Scientist: The target is an HPr family phosphocarrier protein from Ezakiella: MIEREFTITDSIGIHARPAALLVNMVKGLGLDVEIEKNGKTAKANSLIGLMGLAAKAGDTIKVRLADGNEEALDKIMEFLKENL

The starting nanobody, numbered sequentially, is: QVQLVESGGGVVQPGRSLRLSCAASGSIFYLIRVGWYRQAPGKQRELVASINSHRGSTNYADSVKGRFTISRDNSKNTMYLQMNSLKPEDTAVYYCYAKILLPPDAPRAGLNDYWGQGTQVTVSS

Modelled complex:
């Protein structure tokens, strides 16, 4: 299990477009990815779950992978930087 | 399979203009970022211009600001580099670049980087 933090910079936060892109990416990776904000968690392959986090600009989220796949986590972090 | 195809390179005199095109084809879910890089003889490949699709924000190398303009035509999955006021220092091979999200059921699904084969731009008197 590995995790990293990310602070959201997008003024709208996690909204439908970046959430759908993240779901697509996570499904393509075939990995079990969780996003946590303030103790609330969602599966990153769930659009409804991600939107339900209600994460906004300035919020810090944790990205967690069950295995130690550092390469996949690096790619997810790159995606977050480009889209959130 | 995704392909990036450049066109528009050539030999021109200083002060003239060229327009490079890059067409993306294949199974694409979303173009995350697109751009142009160049590599002159004896130098490392460097960023020229890019567009992040999320906000449409652009990034230009200092050496081309005010002279080059990157743009997209979303209806054709095509991007362009308008190169005005060309200088001999702009001589290089120009590469189209895209960071592409493939559909989840595609081979090598997920986030991938793609490069064109390059097109030569030569600016000489």
């Amino acid at each position: 299990m590995i995790e990293r933090e990310f602070t959201i910079t997008d003024s709208i936060g996690i909204h439908a477009r970046p959430a759908a892109l993240l779901v697509n990416m996570v499904k393509g990776l075939g990995l079990d990815v969780e996003i946590e904000k303030n103790g609330k968690t969602a599966k990153a392959n769930s659009l409804i779950g991600l939107m339900g986090l209600a994460a906004k600009a300035g919020d810090t989220i944790k990205v967690r992978l069950a295995d130690g796949n550092e390469e996949a986590l690096d790619k997810i972090m790159e995606f977050l930087k480009e889209n959130l | 399979q995704v392909q990036l195809v450049e066109s528009g390179g050539g030999v021109v005199q200083p002060g003239r203009s060229l327009r490079l095109s890059c067409a993306a084809s294949g199974s694409i879910f979303y173009l995350i970022r697109v751009g142009w890089y160049r590599q002159a003889p004896g130098k490392q490949r460097e960023l020229v211009a890019s567009i992040n699709s999320h906000r449409g924000s652009t990034n230009y190398a200092d050496s081309v600001k005010g002279r080059f303009t990157i743009s997209r035509d979303n209806s054709k999955n095509t991007m362009y580099l308008q190169m005005n006021s060309l200088k001999p220092e702009d001589t290089a091979v120009y590469y189209c670049y895209a960071k592409i999200l493939l559909p989840p059921d595609a081979p090598r699904a997920g986030l991938n980087d793609y490069w064109g084969q390059g097109t030569q731009v030569t600016v000489s008197s």

Colleague: All structures and binding outcomes here are computed, not measured.

Scientist: What does Pro103Leu, in the nanobody's CDR3, do?

Colleague: It comes out behind in the prediction, with no reliable pose. Pro103 only grazes the target's Asn24, so its rigid ring may matter more for shaping the loop.

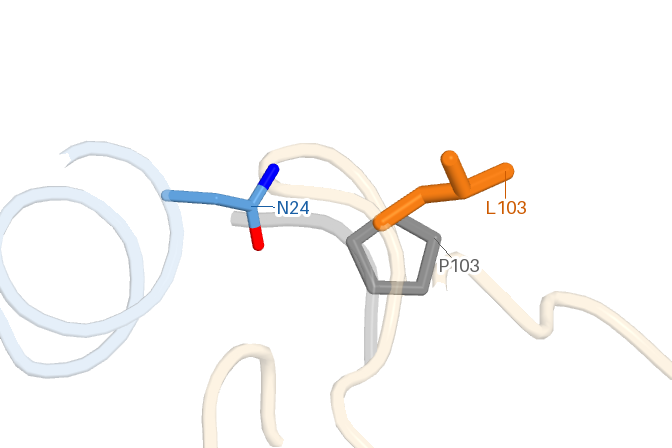
Pro103Leu near Asn24, with the old side chain gray, the new one orange and target residues blue. Dashes in these pictures mark polar contacts in a single prediction; the discussion ignores those that don't recur across predictions.

Scientist: And Phe29His, in CDR1?

Colleague: A weaker binder is expected. Phe29 rests on the target's Leu21 and Asn24, and the more polar histidine, which leaves the pose uncertain, probably suits that leucine less.

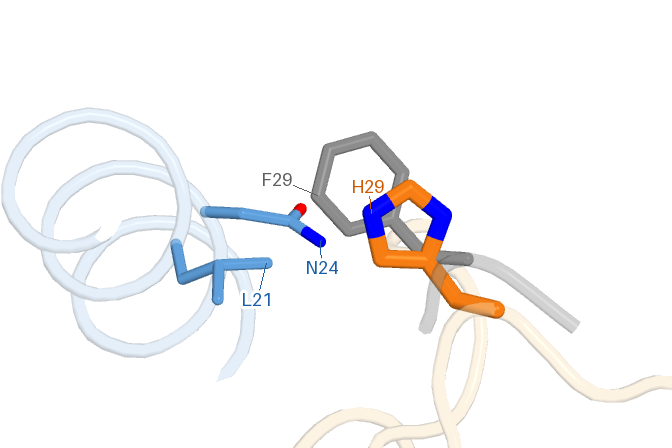
Phe29His beside target Leu21 and Asn24.

Scientist: What about Asn52Asp/Arg55Val, in CDR2?

Colleague: The pair falls behind in the prediction, without a dependable pose. Asn52 hydrogen-bonds to the target's Glu82, which aspartate could repel, and valine cannot keep Arg55's salt bridge to target Asp10.

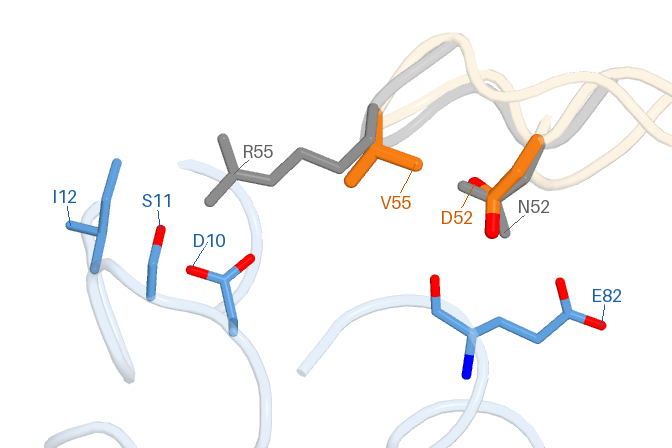
Asn52Asp/Arg55Val overlaid on the parent pose, near target Asp10 and Glu82.

Scientist: Next is Asn52Ser/His54Ala/Asn112Tyr.

Colleague: Predicted binding weakens, and the placement is uncertain. His54 hydrogen-bonds to the target's Asp10 and Asn83 backbone and lies against Pro18. Shortening it and Asn52 may strip CDR2's support. Asn112 has no lasting contact to lose.

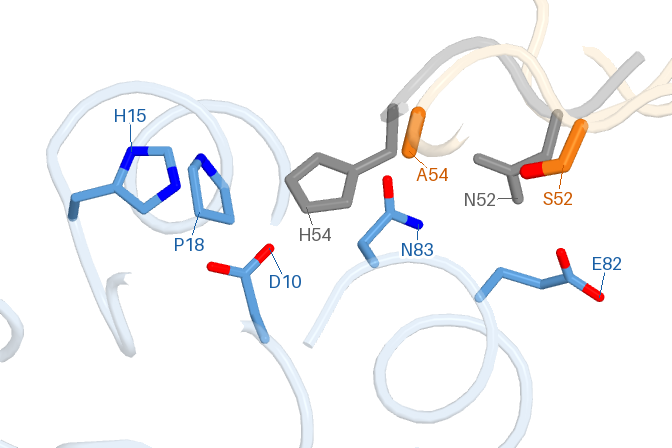
Asn52Ser and His54Ala with target Asp10, Pro18, Glu82 and Asn83.

Scientist: How does Ile32Ala/Ala109Phe fare?

Colleague: It comes out behind, with no convincing modelled pose. Alanine may not reach the target's Phe79 and Glu82 as Ile32 does, while phenylalanine could crowd target Gly28, where Ala109 sits.

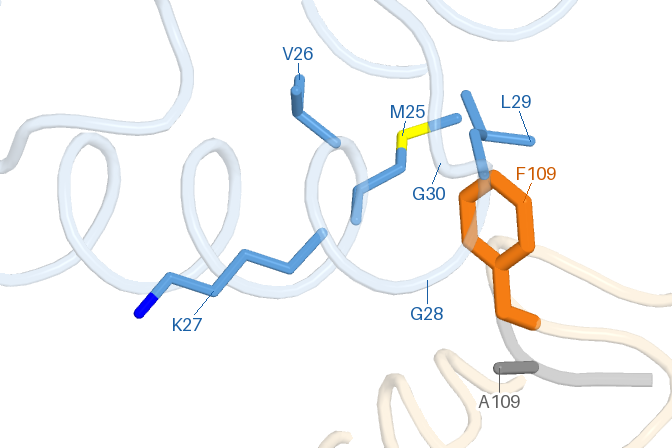
Ala109Phe overlaid on the parent pose, near target Met25, Gly28 and Leu29.

Scientist: And Arg55Met/Pro103Glu?

Colleague: Expect a weaker binder, with an unresolved pose. Methionine cannot form the salt bridge to target Asp10, and glutamate may loosen CDR3. Either could be responsible.

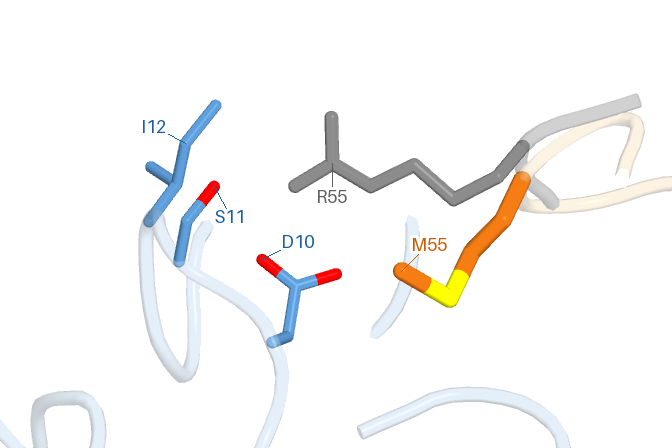
Arg55Met near target Asp10, Ser11 and Ile12.

Scientist: What happens with Arg55Lys/Pro104Tyr/Gly110Thr?

Colleague: This comes out ahead in the prediction and becomes the parent sequence. Lys55 trades the Asp10 salt bridge for a hydrogen bond to the target's Lys81 backbone. Tyr104 keeps proline's packing on target Asn24 and Lys27 and adds a backbone hydrogen bond to Asn24, as does nanobody Leu102. Thr110 only brushes the target, and Ala109 eases off Gly28. Better CDR3 anchoring may explain the gain, though no mutation is isolated.

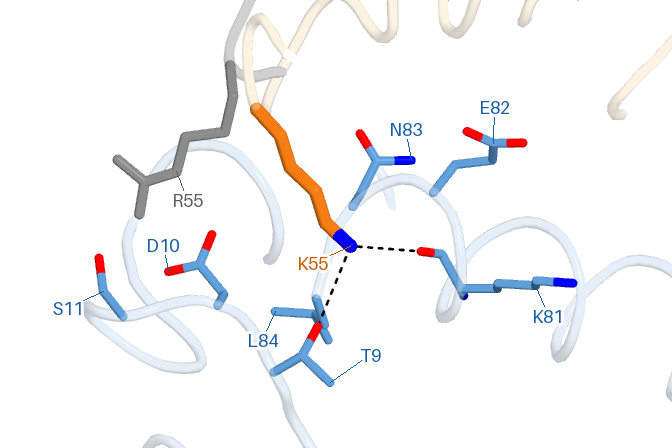
Arg55Lys with target Asp10, Lys81 and Glu82.

Scientist: From there, Tyr104Trp/Leu111His?

Colleague: It drops far behind in the prediction, with no reliable pose. Leu111 now lies against the target's Glu78 and Phe79, its backbone bonded to Lys75. Histidine may be too polar there, or tryptophan too bulky beside target Asn24 and Lys27.

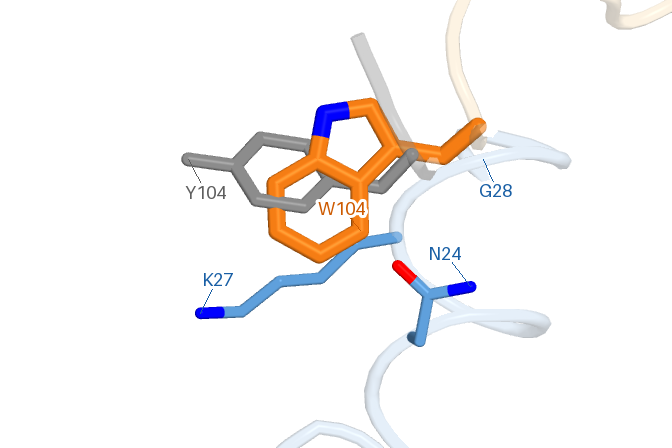
Tyr104Trp beside target Asn24, Lys27 and Gly28.

Scientist: What about Pro103Leu on this parent sequence?

Colleague: A much weaker binder is expected, again without a settled pose. Proline still just skims target Asn24, so I infer that it positions its hydrogen-bonding neighbors, Leu102 and Tyr104.

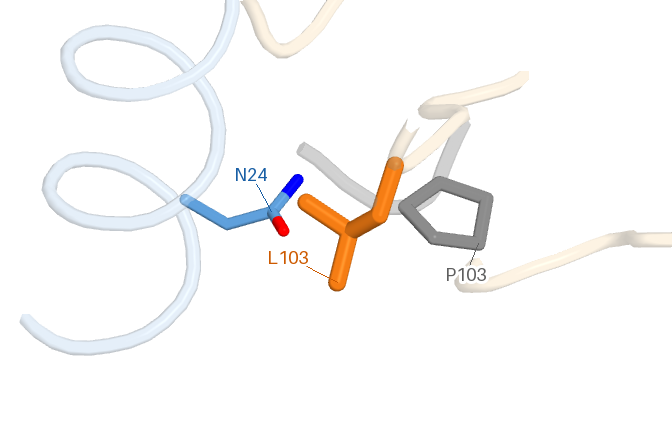
Pro103Leu overlaid on the parent pose, near target Asn24.

Scientist: And Arg33Tyr/Pro103Leu/Tyr104Arg?

Colleague: The prediction puts it far behind and cannot place it securely. Tyrosine cannot keep Arg33's salt bridge to target Glu82, and Arg104 could repel target Lys27. But Pro103Leu is very costly alone, so neither can be judged.

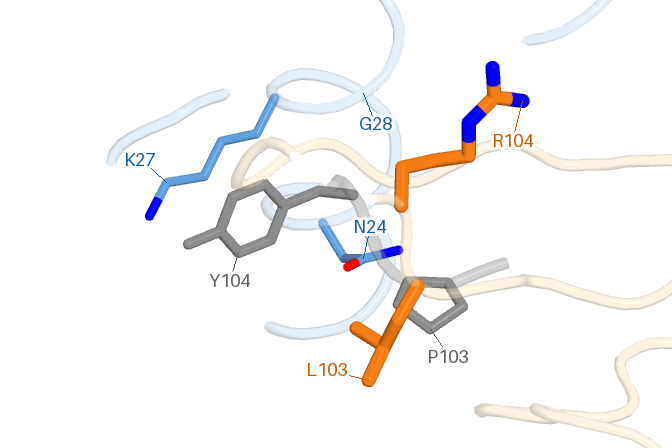
Pro103Leu and Tyr104Arg overlaid on the parent pose, near target Asn24 and Lys27.

Scientist: How about His54Ser/Lys99Asn/Ala109Leu?

Colleague: Predicted binding is much weaker, and the pose doubtful. Asparagine lacks the charge for Lys99's salt bridge to target Glu78. Serine offers less surface to target Pro18 and Asn83, and leucine may crowd Gly28.

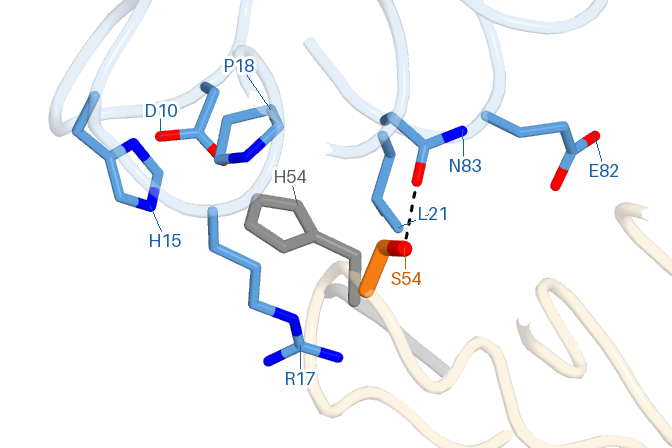
His54Ser with target Asp10, Pro18 and Asn83.

Scientist: What does Lys55Asn/Thr110Gly do?

Colleague: It comes out behind in the prediction. Neither new residue holds a steady contact, so the bond to target Lys81 goes. Tyr30 gains packing on target Arg17, but the hydrogen bonds from Asn52 to Glu82's side chain and from Leu111 to Lys75 disappear, suggesting that both CDR2 and CDR3 loosen.

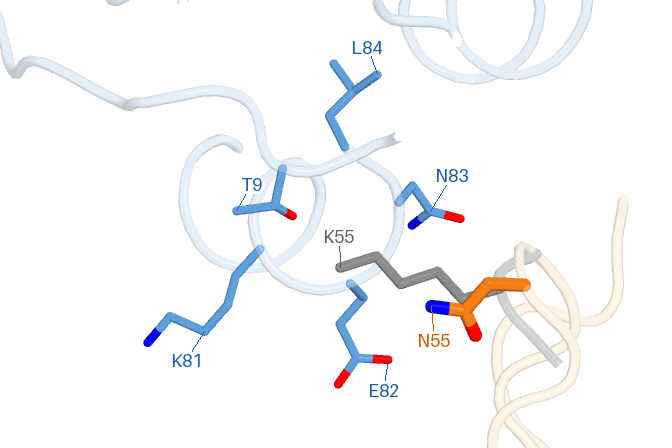
Lys55Asn near target Lys81, Glu82 and Asn83.

Scientist: Next, Phe29Leu/Asn52Arg/Thr110Ile.

Colleague: That is expected to be a much weaker binder, with no trustworthy pose. Leucine may cover target Leu21 and Asn24 less well than the ring does. Asn52's bonding to Glu82 and Thr110's light contacts are also at stake, so the cause is unclear.

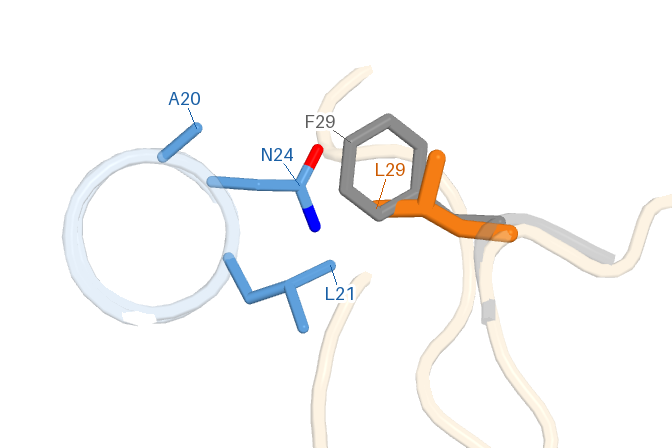
Phe29Leu beside target Ala20, Leu21 and Asn24.

Scientist: And His54Val/Asp105Gly/Thr110Ile?

Colleague: It lands behind in the prediction. Val54 packs against target Pro18, Leu21 and Asn83 but gives up histidine's hydrogen bonds. Ile110 settles on Met25 and Gly28, which Gly105 grazes. Meanwhile, Ile32 leaves target Phe79 and Glu82, and Asn52 loses its bond to Glu82's side chain, losses that may outweigh the new packing.

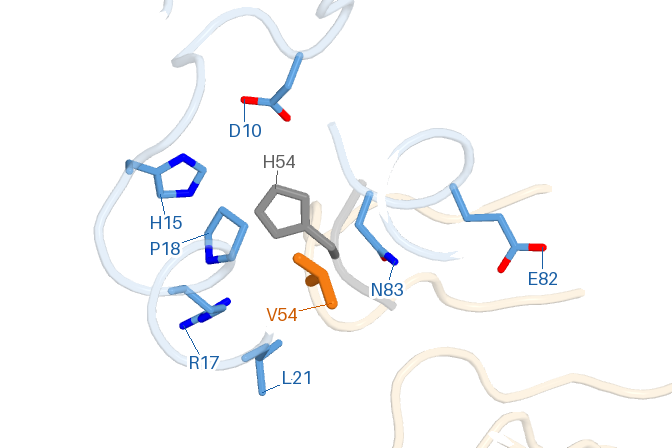
His54Val with target Asp10, Pro18, Leu21 and Asn83.

Scientist: What about Phe29Leu/Leu101Pro?

Colleague: Much weaker binding is predicted, with the pose unresolved. Phe29 and Leu101 both cover target Leu21, and Leu101 also covers Met25. The pair probably erodes this hydrophobic patch, and proline may distort CDR3.

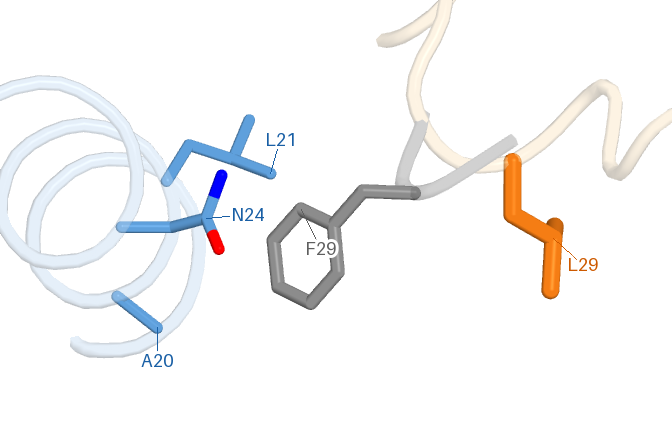
Phe29Leu overlaid on the parent pose, near target Leu21 and Asn24.

Scientist: How does Lys55Ile/Ala109Gly do?

Colleague: It finishes far behind in the prediction, lacking a reliable pose. Isoleucine's side chain cannot hydrogen-bond to the target's Lys81 backbone. Ala109 makes only glancing contacts, but glycine could make CDR3 too flexible.

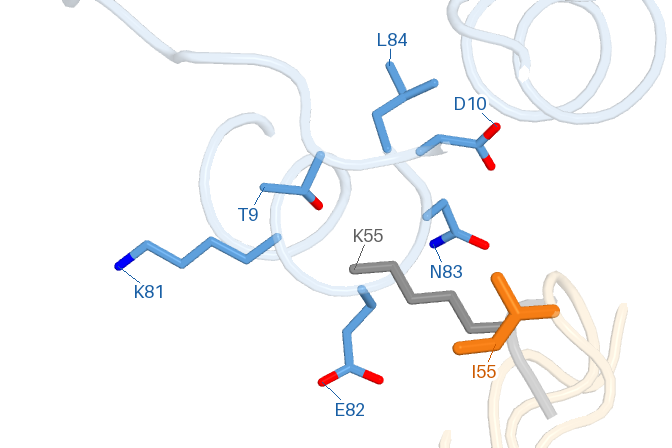
Lys55Ile near target Asp10, Lys81 and Asn83.

Scientist: And Asn52Arg/Lys55Ile?

Colleague: A stronger binder is expected, and it becomes the parent sequence. Arg52 exchanges asparagine's hydrogen bonds to target Glu82 for packing and takes over the bond to Lys81's backbone. Ile55 rests on target Asn83, and Tyr30 reaches Arg17. Each mutation appeared earlier in a losing combination, so this handover may be why they work together.

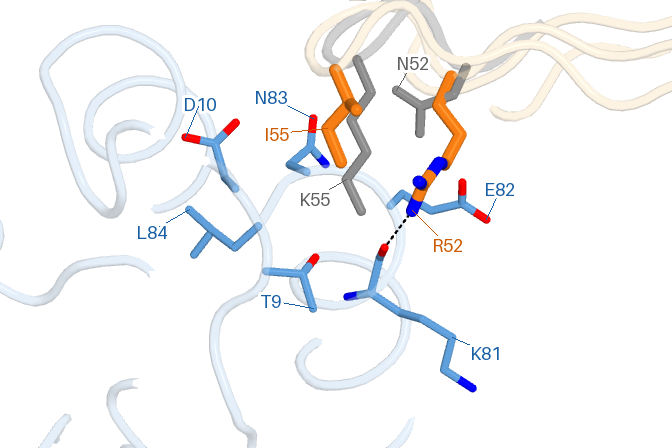
Asn52Arg/Lys55Ile with target Lys81, Glu82 and Asn83.

Scientist: What does Tyr104Val do?

Colleague: The prediction leaves it far behind, without a secure pose. Valine still has a backbone for bonding to target Asn24, so its short, branched side chain is the likely problem, fitting poorly along Asn24 and Lys27 or altering the loop.

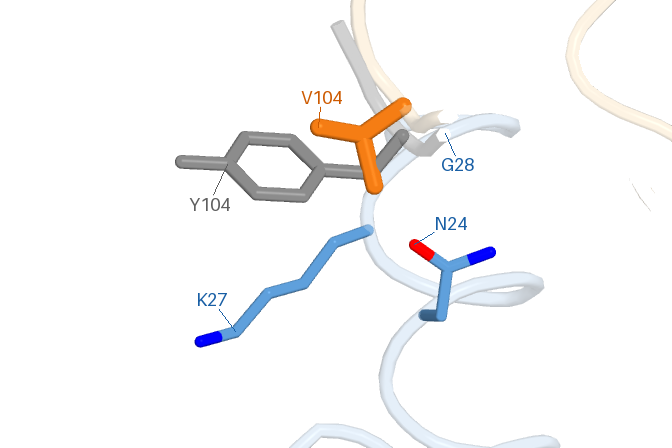
Tyr104Val beside target Asn24, Lys27 and Gly28.

Scientist: And His54Val alone?

Colleague: It comes out far ahead in the prediction and is kept. In this parent sequence, His54 hydrogen-bonds to target His15 and touches Arg17, Pro18 and Asn83. Valine retains only Arg17 and Asn83, and Ile32 loses target Phe79. However, Arg52 gains a salt bridge to target Asp10, and Ile55 packs there too. The smaller residue may let CDR2 settle against Asp10. Its earlier, losing combination lacked Arg52 and Ile55 and carried other mutations, so context probably matters.

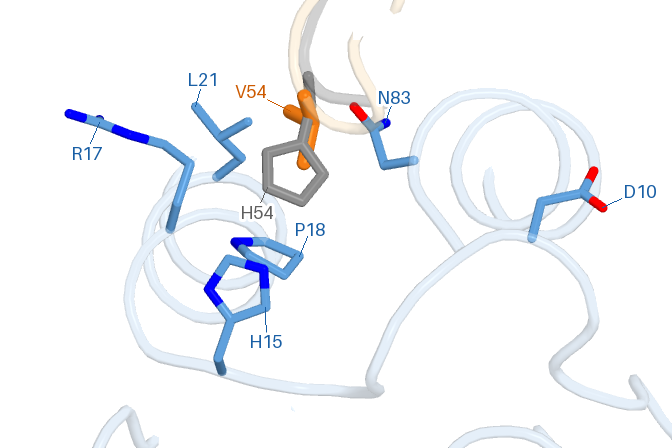
His54Val with target Asp10, His15, Arg17 and Asn83.

Scientist: Which design is best overall?

Colleague: The one carrying Asn52Arg/His54Val/Arg55Ile/Pro104Tyr/Gly110Thr, which is confidently modelled and expected to be a much stronger binder than the start: QVQLVESGGGVVQPGRSLRLSCAASGSIFYLIRVGWYRQAPGKQRELVASIRSVIGSTNYADSVKGRFTISRDNSKNTMYLQMNSLKPEDTAVYYCYAKILLPYDAPRATLNDYWGQGTQVTVSS

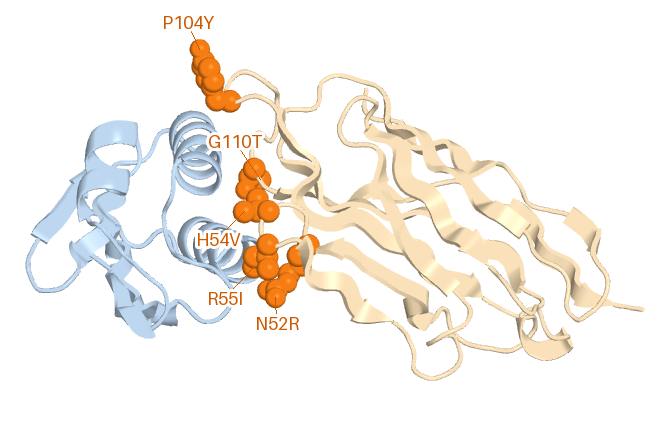
The final complex, with the target pale blue, the nanobody pale orange and side chains that differ from the start as orange spheres.

Scientist: So what does this target want from a binder?

Colleague: The predictions favor hydrophobic cover for its Leu21, Met25 and Phe79, supplied by Phe29, Tyr30, Leu101 and Leu111. They favor positive side chains facing its acids: Arg52 at Asp10, Arg33 at Glu82 and Lys99 at Glu78. Beside Arg52, nonpolar Val54 and Ile55 suit the surface around target Asn83. In CDR3, they favor Pro103, backbone hydrogen bonds to target Asn24, and Tyr104 lying along Asn24 and Lys27.

They disfavor leucine at 103, valine at 104 and histidine at 29. Less certainly, since those mutations came in groups, they argue against replacing Ala109, removing the salt bridges to Glu78 and Glu82, or leaving the target's Lys81 backbone without a partner.